A phenylalanine on one of the target's helices sits at the centre of this site, with other hydrophobic side chains around it and an aspartate one turn away. The target is a VOC family protein from Micrococcales, and the binder is a helical miniprotein of 71 residues. All structures and effects on binding described here are computed, and none has been tested by experiment.

Target sequence: MSISSVPSSRTALLRDMHHVGYVVDDLEAAVAAAVRTTGAGPFFYSEHVQLGEVTSGGAPATFDHSSAIGQLGDTRVEFMVVHDSAPRTVSENMATPRTPALHHIAWAVDDWDLVVGTLEREGAPSYMQARFGTMHTSYHDATHLFGHHVEVHHRTPDFEAFFNMVRDASLHWDGSDSFRALAL

Starting binder: SEEEEKEARKQKLISNFASFVVKNKENFGDPDDLDLVAKNGALALIFIMDMKGFDAEGVVDKFKALFKAKL

This is the structural model for those sequences.
Amino acid sequence: MSISSVPSSRTALLRDMHHVGYVVDDLEAAVAAAVRTTGAGPFFYSEHVQLGEVTSGGAPATFDHSSAIGQLGDTRVEFMVVHDSAPRTVSENMATPRTPALHHIAWAVDDWDLVVGTLEREGAPSYMQARFGTMHTSYHDATHLFGHHVEVHHRTPDFEAFFNMVRDASLHWDGSDSFRALAL
Amino acid sequence: SEEEEKEARKQKLISNFASFVVKNKENFGDPDDLDLVAKNGALALIFIMDMKGFDAEGVVDKFKALFKAKL
């Protein structure tokens, strides 16, 4: 029996998962637990990440958070502490009933407009967009589709180089110095 | 002044990151291909600069000069 695999116009738009994001109360404690239980890392962190051009609903916004990211096998784990936002709906969309909690899965994509437009048509419009490096990121409440939020990163060379550094730092890593400040 | 202090922090970041790349060439591609290491290091630094609120003007050239000098 032959199973038809007729190509569709929406093949694999979210093909390459980039990271799993958790909301936590304390970055260092979350990193320590992840290193201890999974061997993820080393983690690179920044307090009060300076996002550029933050918007919500097309209007200027702010989103104040701290982040740590580290390699785990073929993917990355992000821990995020949410401090504040304007409008409040941005941080409310980051809230979970308990912490630590899975919040989002992120994908790096090449066709930004197509992916973001597809999520909008599926009932998951963006509630926050921002510049991060030379790339943009977009957050979507896709809980009705997947049970979690979706972050979309526009793939750029600086984005790739930074996260390749994170991956390659994990190779032959001995477990020491697991919580590393960015920009020393 | 506050502007002078911010500029000093930016220059310190560039220098510290150049040292980091020299010590960790394997994190930036093939450690035996120094041009590739420098390219990837500069790209990663652009990403970090924006995350820290520093503009990236002149950063690539300065990083590459420091990387070569620290080799």

That central residue is Phe162. The binder's second helix lies across it, while the first reaches target Met165 and the C-terminal tail. Each step modifies the baseline, the best design so far.

## Step 1: Leu43Ala/Lys52Leu

Binder Leu43 rests on target Pro157, Asp158 and Ala161, and Lys52 hydrogen-bonds to target Ser46 and touches Ala183. Replacing both is predicted to be harmful, so the baseline stands. Ala43 hardly reaches its neighbours, and Leu52 meets target Leu182 and Ala183 but cannot bond to Ser46. Either loss could be responsible.

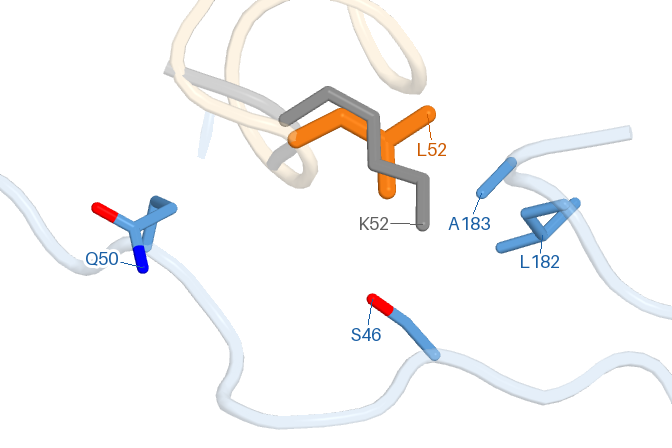
Lys52Leu, with the old side chain gray, the new one orange, and target Ser46, Gln50, Leu182 and Ala183 blue. These views use one predicted model apiece and draw its polar contacts as dashes; the text follows the consensus of the predictions, so the two can differ.

## Step 2: Asn27Asp

Asn27, in a binder loop, lies against target Asp168 and Ala169. Aspartate is expected to enhance affinity and joins the baseline. Its own contacts are unchanged and do not explain the gain. Farther off, binder Asp50 trades a salt bridge with target Arg131 for hydrogen bonds to the backbone and side chain of Thr134, which may contribute.

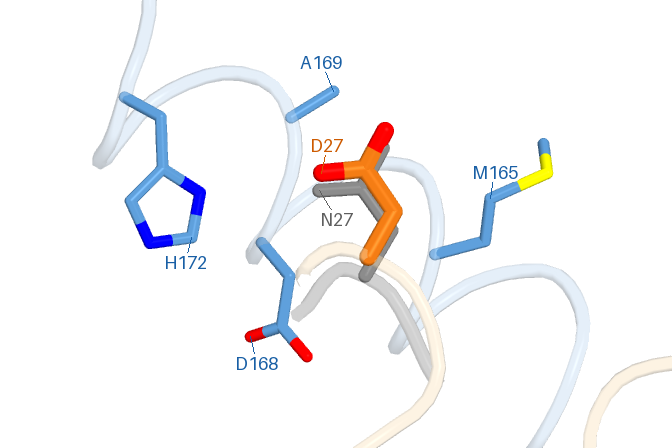
Asn27Asp beside target Met165, Asp168, Ala169 and His172.

## Step 3: Asn16Tyr

Asn16, on the binder's first helix, touches target Leu184. The tyrosine variant is expected to be a much weaker binder and is dropped. The ring still meets Leu184, but binder Asp50 loses its bonds to target Thr134, so the extra bulk may shift how the binder sits.

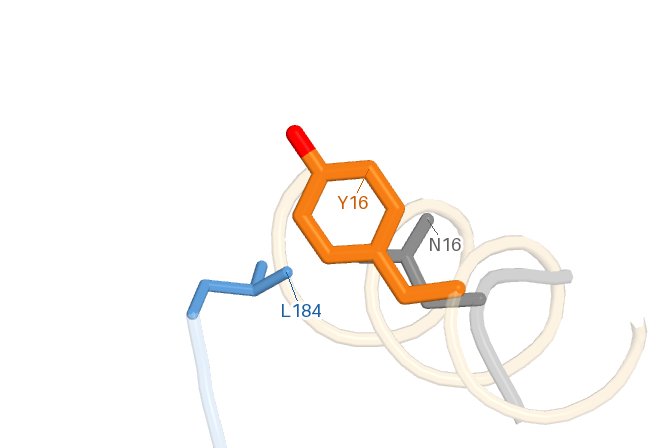
Asn16Tyr next to target Leu184.

## Step 4: Asp50Tyr

Besides bonding to target Thr134, Asp50 on the binder's second helix touches Phe132 and Gly133 and lies near the like charge of Asp158. Tyrosine is predicted to reduce affinity, and aspartate stays. Tyr50 keeps the packing but gives up the hydrogen bonds, which seem worth more than relief from the repulsion.

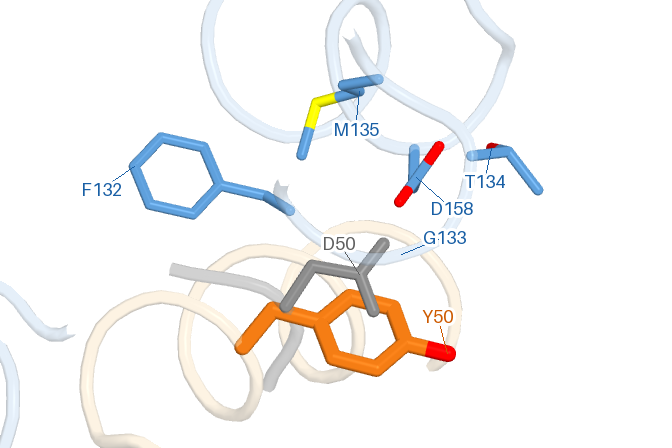
Asp50Tyr with target Phe132 through Met135 and Asp158.

## Step 5: Ile48Tyr

Binder Ile48 sits on target Phe162. This replacement is predicted to be very harmful and is discarded. Tyr48 actually adds contacts, reaching target Leu182 and Ala183 and bonding to the Leu182 backbone. However, binder Phe17 leaves target Met165, and Asp50 releases target Thr134. Accommodating the ring probably disturbs the rest of the interface.

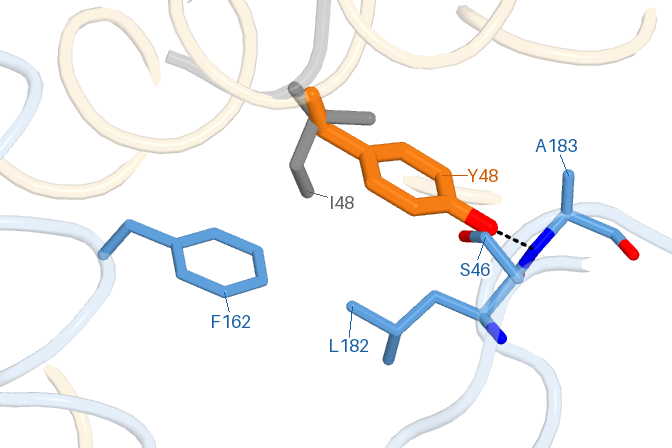
Ile48Tyr among target Ser46, Phe162, Leu182 and Ala183.

## Step 6: Phe67Leu

Phe67, on the binder's third helix, has no lasting contact with the target. Leucine is predicted to be harmless but offers no gain, so it is not kept. It too stays clear of the target, which likely explains the indifference.

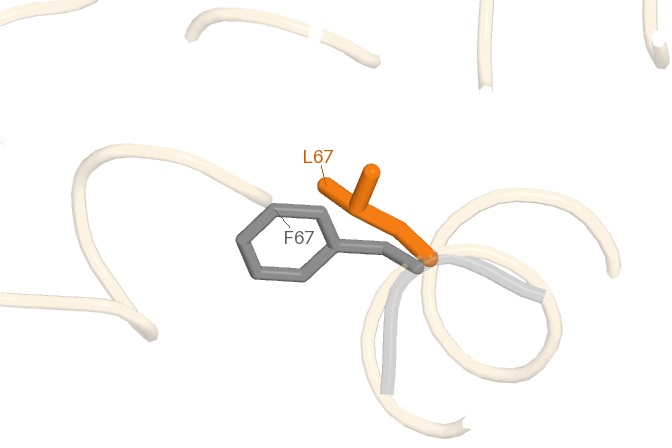
Phe67Leu, with no target residue near enough to draw.

## Step 7: Phe20Tyr/Lys52Gln

Binder Phe20 only grazes target Phe44 and Met165, while Lys52 bonds to target Ser46. The variant is expected to be a stronger binder, and both replacements enter the baseline. Tyr20 settles against Phe44 and hydrogen-bonds to target Arg180, and Gln52 preserves the Ser46 bond without a charge. The new hydroxyl is an attractive explanation, but neither replacement is tested alone.

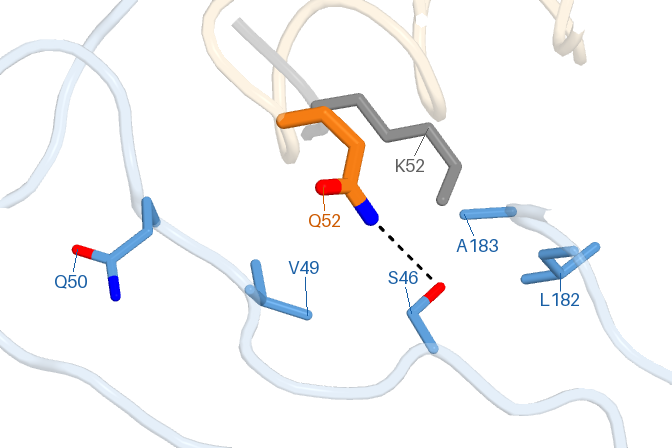
Lys52Gln with target Ser46, Val49, Gln50, Leu182 and Ala183.

## Step 8: Ile48Met/Asp50Met

Binder Ile48 now touches target Phe162 and Leu182, and Asp50 engages the target loop from Phe132 to Met135. The paired methionines are expected to reduce affinity sharply and are set aside. Met48 keeps the isoleucine's partners, whereas Met50 retains only Phe132. That casts suspicion on position 50 without clearing position 48.

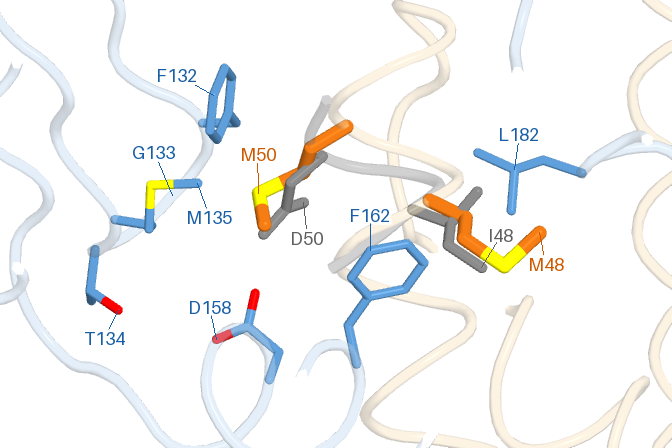
Ile48Met/Asp50Met with target Phe132 through Met135, Asp158, Phe162 and Leu182.

## Step 9: Lys12Tyr/Met51Val

Binder Lys12 touches target Leu184, and Met51 lies against target Leu51 and Met135. Together the replacements are predicted to be harmless, and the baseline is unchanged. Tyr12 still meets Leu184, while the shorter Val51 only brushes the target. Either the methionine's packing matters little or the two changes offset each other.

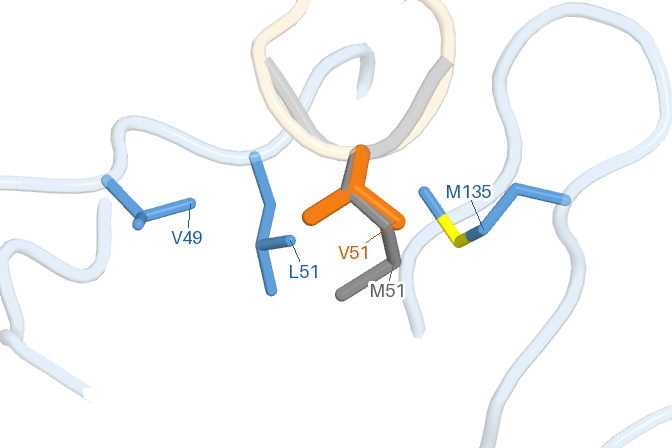
Met51Val near target Val49, Leu51 and Met135.

## Step 10: Lys12Phe/Ile46Tyr

Binder Lys12 and Ile46 contact target Leu184 and Asp158, respectively. A much weaker binder is expected from this pair, and neither is retained. Phe12 stays on Leu184. Tyr46 extends to target Gly133 and Thr134, while binder Asp50 loses target Phe132 and bonds to the Gly133 backbone. Since step 9 tolerates a ring at position 12, crowding by Tyr46 is the likelier cause, though unproven.

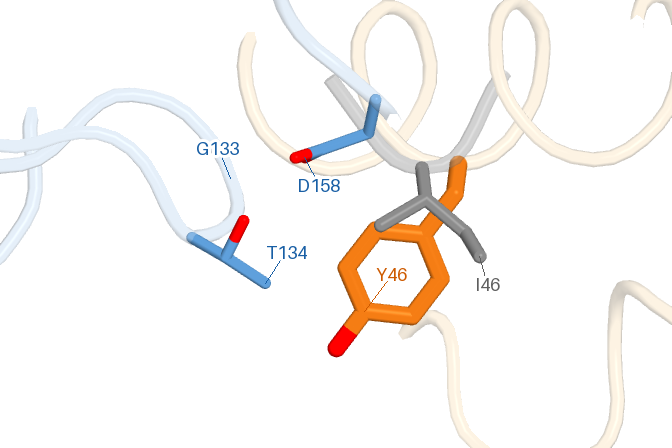
Ile46Tyr beside target Gly133, Thr134 and Asp158.

## Step 11: Leu34Asp

Leu34 lies early in the binder's second helix, without persistent target contact. Predicted affinity is about the same with aspartate, so leucine remains. Asp34 finds no partner either, and its charge is probably too remote to matter.

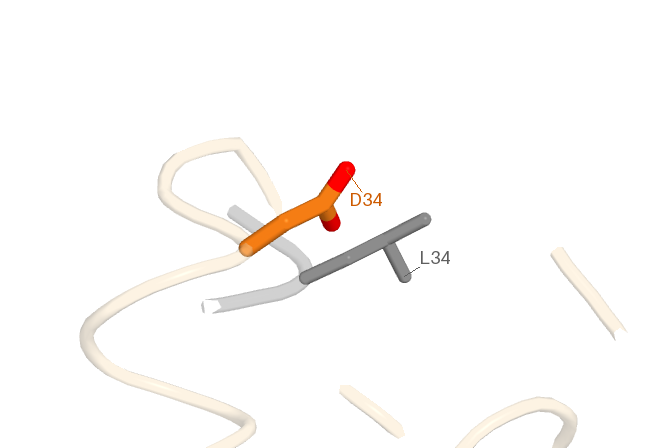
Leu34Asp, with no target residue within drawing range.

## Step 12: Asp50Arg

Binder Asp50 holds target Thr134 despite the nearby Asp158. Reversing its charge is predicted to be harmless, though not enough of a benefit to change the baseline. Arg50 hydrogen-bonds to the Thr134 side chain and forms a salt bridge with Asp158, which may compensate for the lost backbone bond.

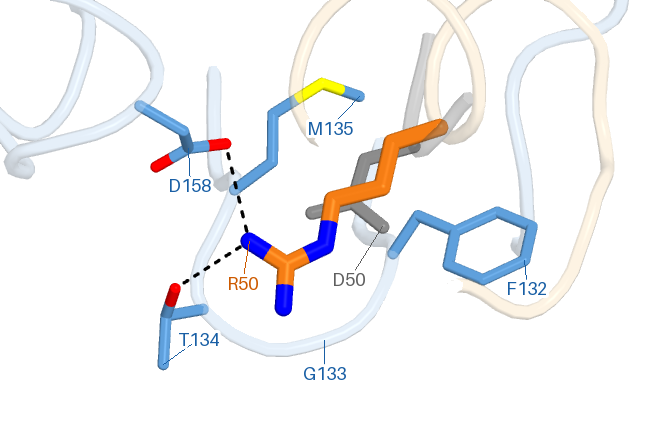
Asp50Arg with target Phe132 through Met135 and Asp158.

## Step 13: Asn16His

Binder Asn16 rests against target Leu184. Histidine is expected to leave affinity much as it is and is not adopted. It keeps that contact and adds a bond to the backbone of target Ala181, to no evident benefit. Its smaller ring may fit where tyrosine's does not.

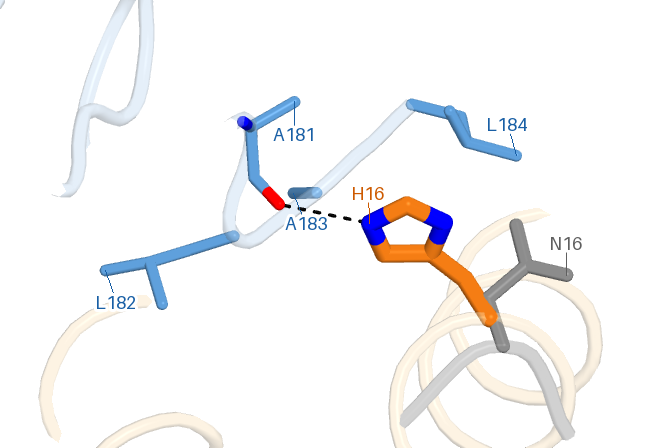
Asn16His along target Ala181 through Leu184.

## Step 14: Asp50Leu

Binder Asp50 both packs against and hydrogen-bonds to the target's Thr134 loop. Leucine, similar in shape but nonpolar, is predicted to be severely harmful and is rejected. The variant cannot be placed reliably on the target, so its contacts are unknown. Still, the results with tyrosine, methionine and arginine suggest that this position needs to bond to Thr134.

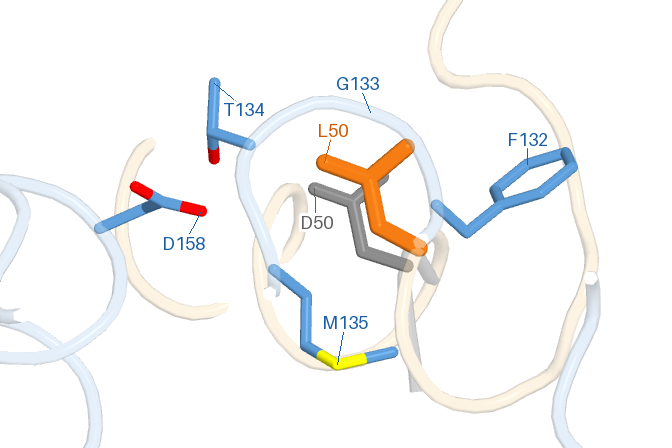
Asp50Leu overlaid on the earlier design's pose, with target Phe132 through Met135 and Asp158.

## Step 15: Phe17Val

Phe17, on the binder's first helix, leans on target Met165. Valine is predicted to be harmless, and the baseline holds. Val17 loses Met165 and only skims target Leu182. Binder Leu13 and Asn16 gain contacts with the target's tail, perhaps making up the difference.

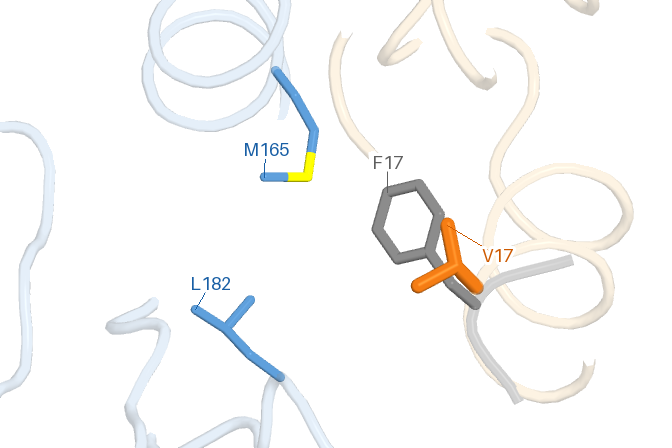
Phe17Val with target Met165 and Leu182.

## The resulting design

The best design is that of step 7, carrying Asn27Asp/Phe20Tyr/Lys52Gln. It is expected to be a much stronger binder than the starting one.

Final binder: SEEEEKEARKQKLISNFASYVVKNKEDFGDPDDLDLVAKNGALALIFIMDMQGFDAEGVVDKFKALFKAKL

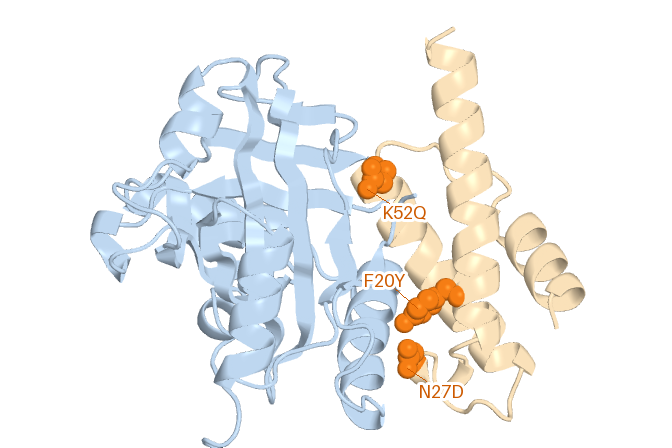
The final complex, with the target pale blue, the binder pale orange and the side chains that differ from the start as orange spheres.

## What the target wants

The predictions favor a hydrophobic face on the binder's second helix, where Leu43, Ala44, Phe47 and Ile48 cover the target helix around Phe162. Ala44 and Phe47 are never varied, so their importance is inferred from contacts alone.

Around that face, they favor hydrogen-bonding side chains: aspartate or arginine at binder position 50 for target Thr134, and the combination of Tyr20 for target Arg180 and Phe44 with Gln52 for target Ser46. Aspartate is preferred over asparagine at binder position 27, for reasons that remain unclear. Binder positions 12, 17, 34, 51 and 67 appear more forgiving.

The models argue against nonpolar residues or tyrosine at binder position 50, and against tyrosine at 16, 48 and probably 46. They also disfavor trimming Leu43 while removing the polar group at 52. Added contacts do not appear to pay when they cost the binder its hold on target Thr134.